# Side-chain recognition between a nanobody and a TetR-type protein

The target was the transcriptional regulator TetR C-terminal Firmicutes type domain-containing protein from Gemmiger sp.

Target sequence: MIGVIEEKAAGMNVREEDKAFIAHFYKYAFVGLMLEWIGRGMKEDPTTIIERVSIVTHGDIIKSLENFKTHNKF

Starting nanobody, numbered sequentially along the chain: QVQLQESGGGLVQPGGSLRLSCAASGSTDSIFLEGWYRQVPGKERELVATILNDGRTNFADSARGRFTISRGNAKNTVYLQMNNLKPEDTAVYYCWSLDLDYFLSLTWGQGTQVTVSS

Computed backbone of the complex, before any changes:
């Protein structure tokens, strides 16, 4: 996930800790879905899970990066 | 990012065997899951086999018992061993990988043709 965040943040002035937080947030969500898939015996096509995550997150990474740029910092 | 290159496809008679290879290059440290799809022209891709980074595997019902998936000693190559091939196994076979640093999409190879005909 961090690779996706860094590609989308290229040329943006976003703190490293904010990029890392976004990456960790989505990583935990994805790992949770993968652990459930593993627990069911790896039977479902895993690409459908990846496609659904891509749909859910469509446009959200860039928006999250922009929101951190304008937010009063912690 | 990784790049994938398949090899090992070809023409084989029913009952024969082929071993497909998928060589990964680039940044491979965060690869979580790898596998094979196959596609007959005009049909949707079909999952054939998956292998986790810890070695656990699963197979489609059509492949179970006939195919095995494994990772090479250097861990940069994934193999699909196909035994007792049948005409219905004829397809383009694609390897793919899922990288946790880029998990919004899969990386795909270019495909290798497998043809099983009498």

All structures and changes in binding described here were predicted by computation, not measured.

Step 1. The binder edits Y102K and F103L replaced two CDR3 aromatics. Y102 had rested on target G3, V4 and E7, and F103 on target M1, Y26, K27 and F30. Computationally, the variant bound unfavorably compared with the parent sequence, meaning the best design so far. It could not be placed reliably on the target. Lost ring packing was a plausible cause, though neither edit was tested alone.

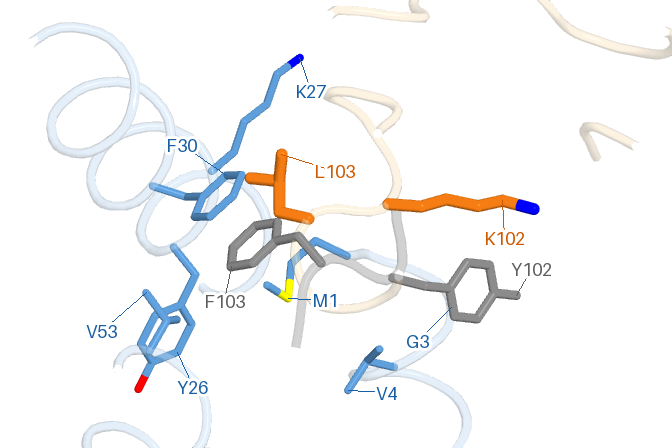
Binder edits Y102K and F103L near target V4, Y26 and F30, with old side chains gray, new ones orange and target residues blue. Each close-up shows one of several predicted models, with close polar atoms joined by dashes; the discussion ignores those that don't recur across predictions.

Step 2. In CDR2, L52A shortened a leucine lying against target I38 and M42, while N58L removed an amide hydrogen-bonded to the M42 backbone. Together they were predicted to disfavor binding. No dependable complex emerged, so the costs of lost bulk and lost polarity could not be separated.

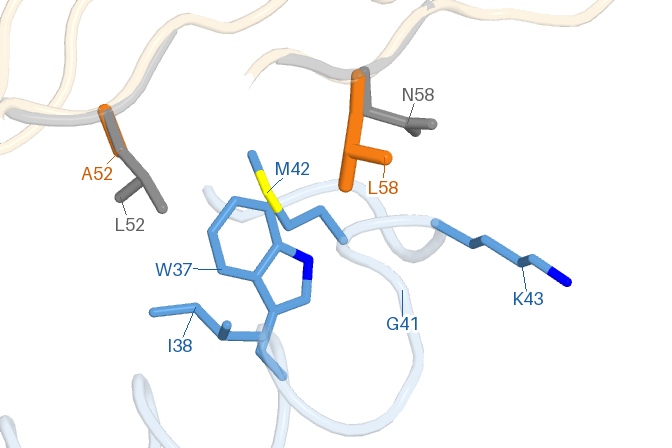
L52A and N58L, laid onto the earlier pose, near target I38 and M42.

Step 3. E34M changed a CDR1 residue with no steady target contact. In CDR3, L98V shortened a leucine touching target F30 and I50, and L104P replaced one touching target M1, V4, V53 and S54. Modeling suggested that the binder gained affinity, and it became the parent sequence. V98 kept both partners, P104 kept target V53 and S54, and binder M34 still made no steady contact. The binder's D101 backbone exchanged a hydrogen bond to target V4 for one to I2. Proline may have steadied the loop by restricting its backbone, but the gain belonged to the three edits jointly.

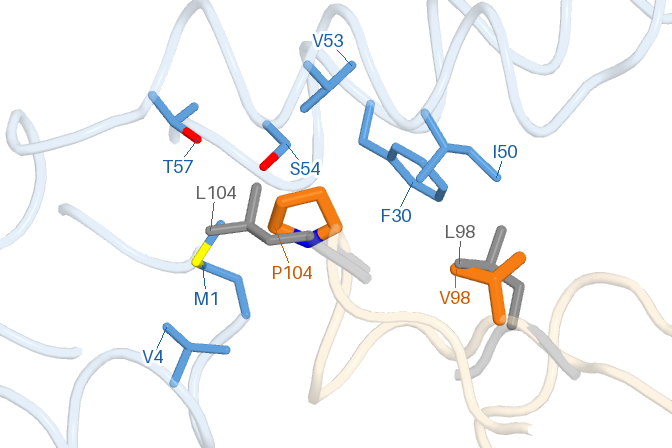
L98V and L104P near target F30, I50, V53 and S54.

Step 4. N58G removed the CDR2 side chain that leaned on target M42 and bonded to its backbone. In prediction, the binder performed like the parent sequence, which was kept. G58 only grazed M42, while binder L47, T50 and W96 gained contacts with target P46, W37 and I50, respectively. The hydrogen bond appeared dispensable, or was offset by this packing.

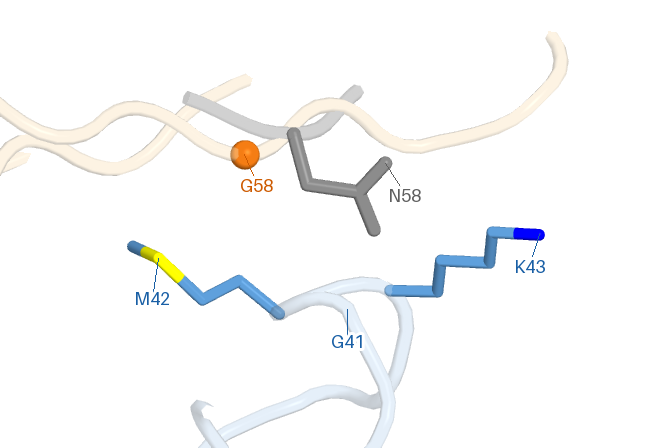
N58G beside target G41, M42 and K43.

Step 5. L52Y put an aromatic ring where a CDR2 leucine had met target I38 and M42. In the computed comparison the binder bound favorably, and it became the parent sequence. Y52 kept both partners and reached target L35. Binder F32 gained target V31 and I38, and binder R56 also reached I38, although framework Y37 lost its hydrogen bond to target T47. The longer side chain probably covered more of this nonpolar helix face.

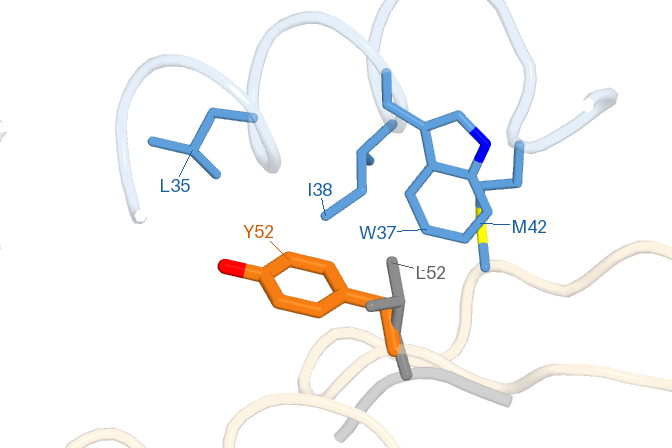
L52Y beside target L35, I38 and M42.

Step 6. F32L and L33F exchanged neighboring CDR1 side chains. F32 had covered target V31, M34 and I38, and L33 had touched target W37 and P46. The exchange was predicted to disfavor binding strongly. L32 met only target F30, F33 lay against target M34, P46 and I50, and binder Y52 lost target L35. Since composition was unchanged, the placement of each shape seemed to matter more than overall hydrophobicity.

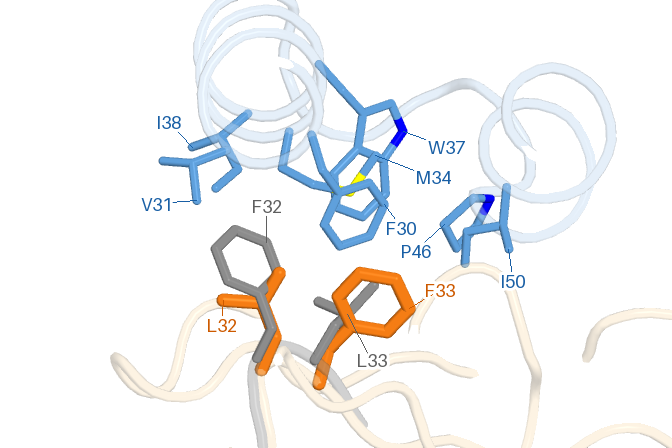
F32L and L33F near target F30, M34, W37 and P46.

Step 7. N58G again removed the CDR2 hydrogen bond to target M42, now alongside L106Q, which replaced a CDR3 leucine touching target T47 and I50. Modeling indicated a gain in affinity, and both edits entered the parent sequence. Q106 kept the same partners, G58 brushed target G41 and M42, and binder Y52 lost M42. Glutamine may have suited this partly polar site by packing through its methylenes while offering an amide tip. The neutral step 4 pointed toward L106Q, but that test preceded L52Y and so did not settle the credit.

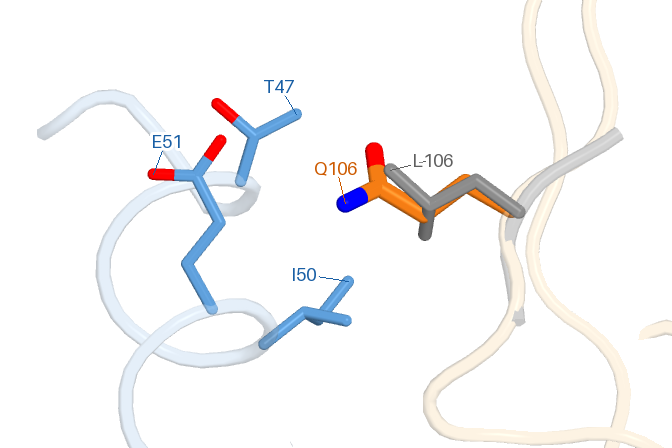
L106Q beside target T47, I50 and E51.

Step 8. T57R introduced a positive charge at a binder CDR2 position that only skimmed target G41 and M42. The variant was predicted to perform like the parent sequence and was not carried forward. Arginine made the same glancing contacts, suggesting a position too peripheral to exploit the longer chain.

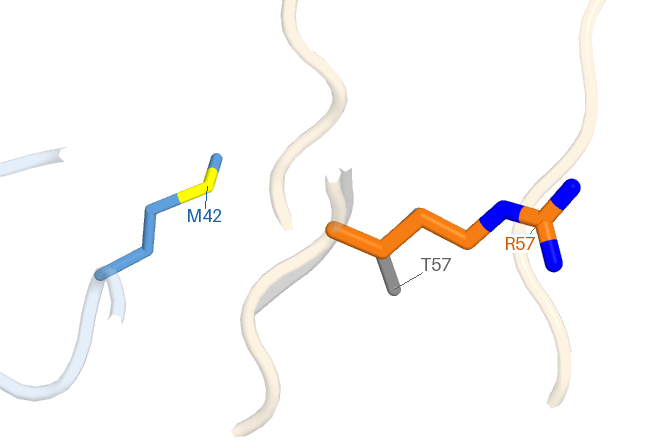
Binder edit T57R near target M42.

Step 9. T57A trimmed that same peripheral residue, and F103I replaced the CDR3 ring seated among target M1, Y26, K27 and F30. Computationally, the binder bound much less favorably than the parent sequence. I103 retained only target M1 and Y26, binder D101 lost its backbone bond to target G3, and A57 grazed target M42. Given the tolerance seen at binder position 57, the likelier cause was that branched isoleucine could not fill the ring's place.

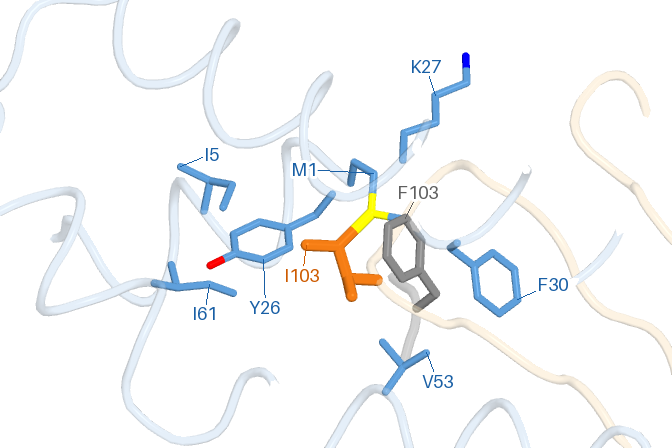
F103I among target M1, Y26, K27 and F30.

Step 10. Y52L, V98L and Q106L restored three original leucines. Y52 had touched target L35 and I38, V98 target F30 and I50, and Q106 target T47 and I50. The reversions strongly disfavored predicted binding. L52 traded target L35 for M42, L106 lost target T47, and L98 kept its partners. Binder F32 and R56 also lost the contacts gained in step 5, so thinner coverage of that helix probably contributed.

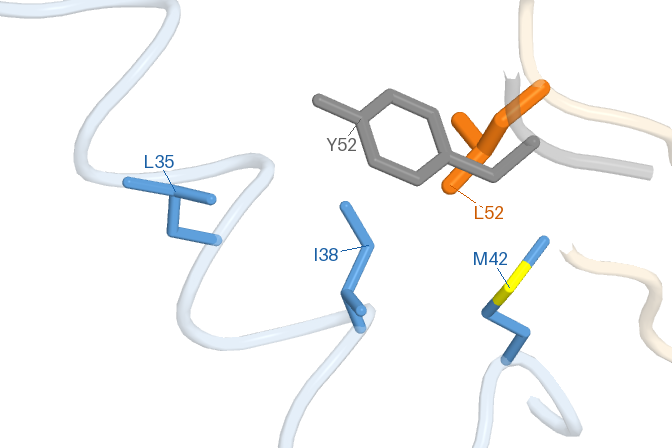
Y52L beside target L35, I38 and M42.

Step 11. T50W enlarged a CDR2 residue lying against target W37 and P46. D101Q replaced a CDR3 aspartate whose backbone bonded to that of target M1, I2 and G3. Modeling suggested a large loss of affinity and gave no trustworthy arrangement of the pair. Tryptophan may have been too bulky, or glutamine may have altered the loop shape needed for backbone pairing.

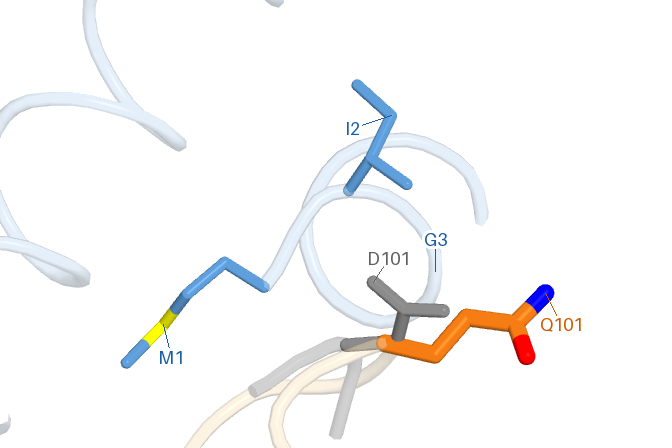
D101Q beside target M1, I2 and G3.

Step 12. I51Y and G58P changed CDR2 residues at the fringe of target M42, and P104A replaced the CDR3 proline touching target V53 and S54. The binder was predicted to underperform the parent sequence by a wide margin. Y51 made no steady contact, P58 pressed on target M42, and A104 shifted to target F30. Stiffening one loop or loosening the other could have disturbed the fit.

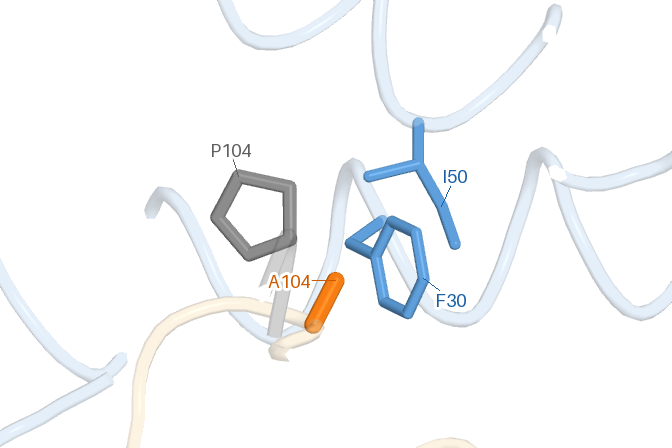
P104A near target F30 and I50, with the old binder laid onto the new pose.

Step 13. T50F and R56F replaced CDR2 residues, the first touching target W37 and P46 and the second target I38. D101L changed the CDR3 residue paired with target M1 through G3. Computed binding was far less favorable than for the parent sequence, and the binder's placement was uncertain. As in step 11, a ring at binder position 50 accompanied the loss of D101, so either remained suspect, as did R56F.

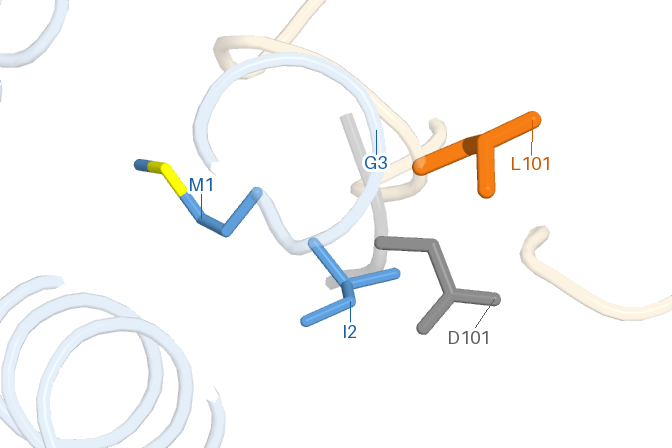
D101L beside target M1, I2 and G3.

Step 14. F32P, L33F and R56L altered CDR1 and CDR2. F32 had contacted target V31, M34 and I38, L33 target W37 and P46, and R56 target I38. The edits were predicted to disfavor binding. The binder shifted, leaving P32 without steady contact and L56 scarcely engaged, while F33 spread over target V31, M34, L35 and I38. Framework Y37 lost target D45 and T47. F33 seemed to take over the former site of F32 at the expense of those framework contacts.

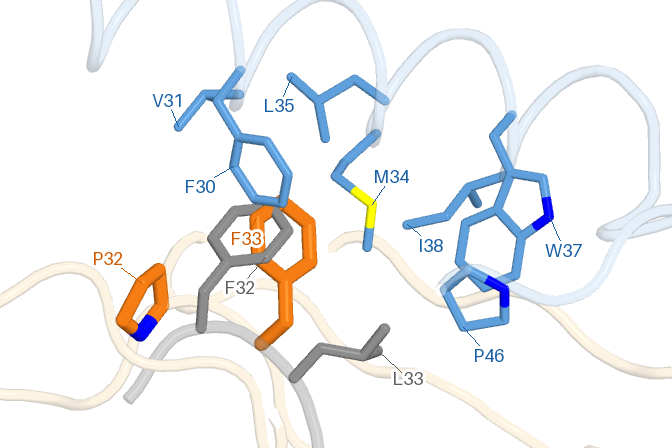
F32P and L33F near target V31, M34, L35 and I38.

Step 15. P104H alone replaced the CDR3 proline resting on target V53 and S54. Modeling suggested that the binder lost much of its affinity. H104 left both partners and merely brushed target V4. Farther away, binder L33 and T50 lost target P46, and binder W96 lost target I50. Proline's compact shape or backbone restraint therefore appeared to support the fit well beyond its own contacts.

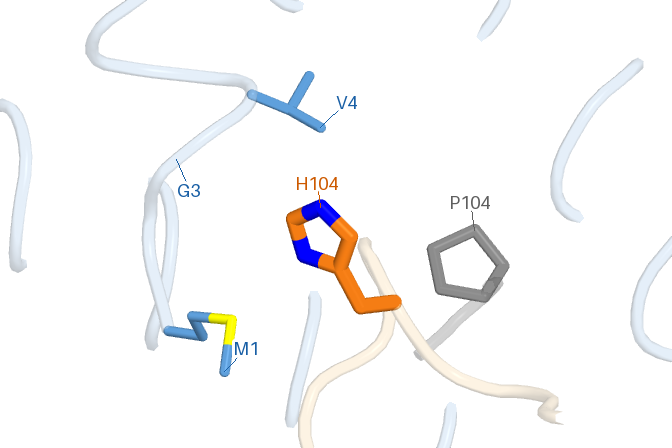
P104H near target M1, G3 and V4, with the old binder laid onto the new pose.

Step 16. Y102R and F103S replaced the CDR3 rings, the first lying on target G3 and V4 and the second among target M1, Y26, K27 and F30. In prediction, the binder fell far short of the parent sequence. R102 formed a salt bridge with target E7 and a hydrogen bond to the G3 backbone, but S103 kept only target F30, and binder D101 lost target I2. The new polar bonds apparently could not repay the lost aromatic packing.

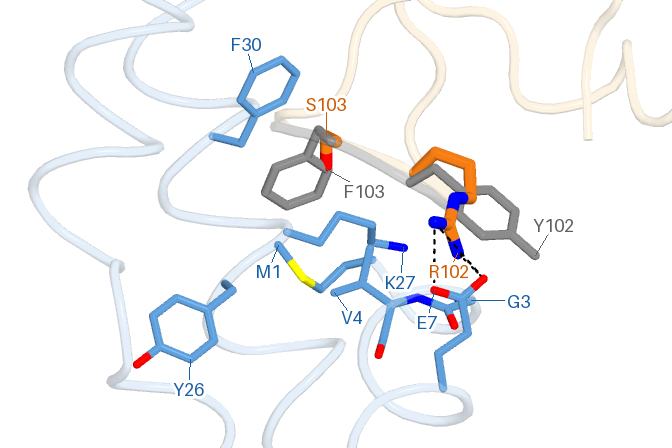
Y102R and F103S near target G3, E7, Y26 and F30.

Step 17. F32L and L33F repeated the CDR1 exchange on the newer parent sequence, where F32 still covered target V31, M34 and I38, and L33 target W37 and P46. Computationally, the variant bound unfavorably. L32 again met only target F30, while F33 now touched target M34, W37 and I38, and binder T50 lost target P46. A second arrangement of the swapped pair thus also seemed a poorer fit than the original order.

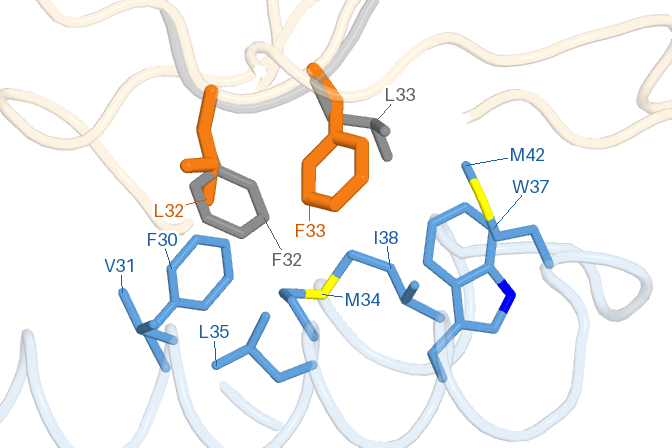
F32L and L33F near target F30, M34, W37 and I38.

Step 18. L33R, Y52F and Y102W placed an edit in each CDR. L33 had touched target W37 and P46, Y52 target L35 and I38, and Y102 target G3 and V4. The combination was predicted to disfavor binding strongly. No reliable structure was available to explain this, although placing arginine's charge in a nonpolar site was one plausible cost.

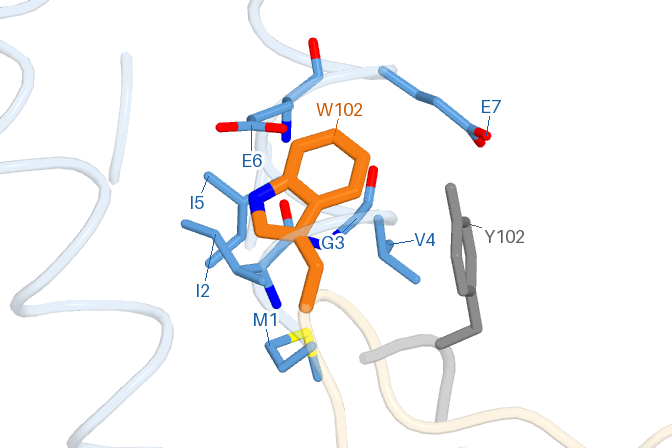
Y102W, laid onto the earlier pose, near target G3, V4 and E7.

The best design overall arose in step 7 and carried E34M, L52Y, N58G, L98V, L104P and L106Q. It was predicted to bind far better than the starting nanobody, and its interface was modeled with confidence.

Final sequence: QVQLQESGGGLVQPGGSLRLSCAASGSTDSIFLMGWYRQVPGKERELVATIYNDGRTGFADSARGRFTISRGNAKNTVYLQMNNLKPEDTAVYYCWSVDLDYFPSQTWGQGTQVTVSS

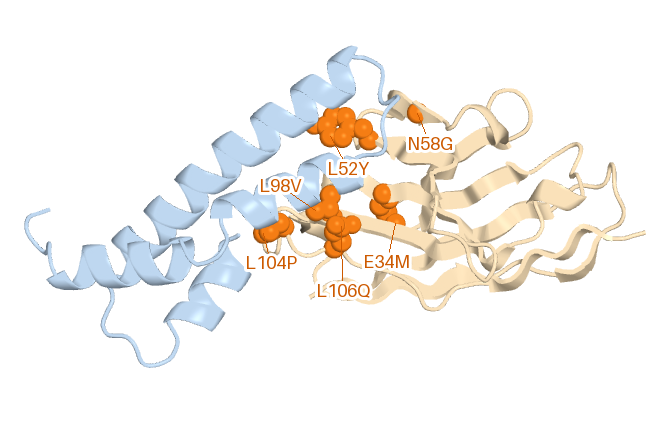
The final complex, with the target pale blue, the binder pale orange and side chains that differ from the start as orange spheres.

Taken together, the predictions favored a binder that covered the target's nonpolar helical surfaces with closely fitted side chains. In CDR3, this meant backbone pairing of L100 and D101 with the target's first residues, aromatic Y102 over target G3 and V4, and aromatic F103 against target Y26, K27 and F30. It also meant proline at 104 beside target V53 and S54, with W96, V98 and Q106 around target I50. In the other loops, the predictions favored F32 followed by L33, and a tyrosine at 52 long enough to reach target L35, while framework Y37 and L47 met target D45. Binder positions 57 and 58 tolerated arginine and glycine, respectively.

The predictions argued against histidine at binder position 104 and against swapping the CDR1 pair. On the weaker evidence of combined edits, they also argued against replacing F103 or D101, enlarging T50 or putting a charge at position 33.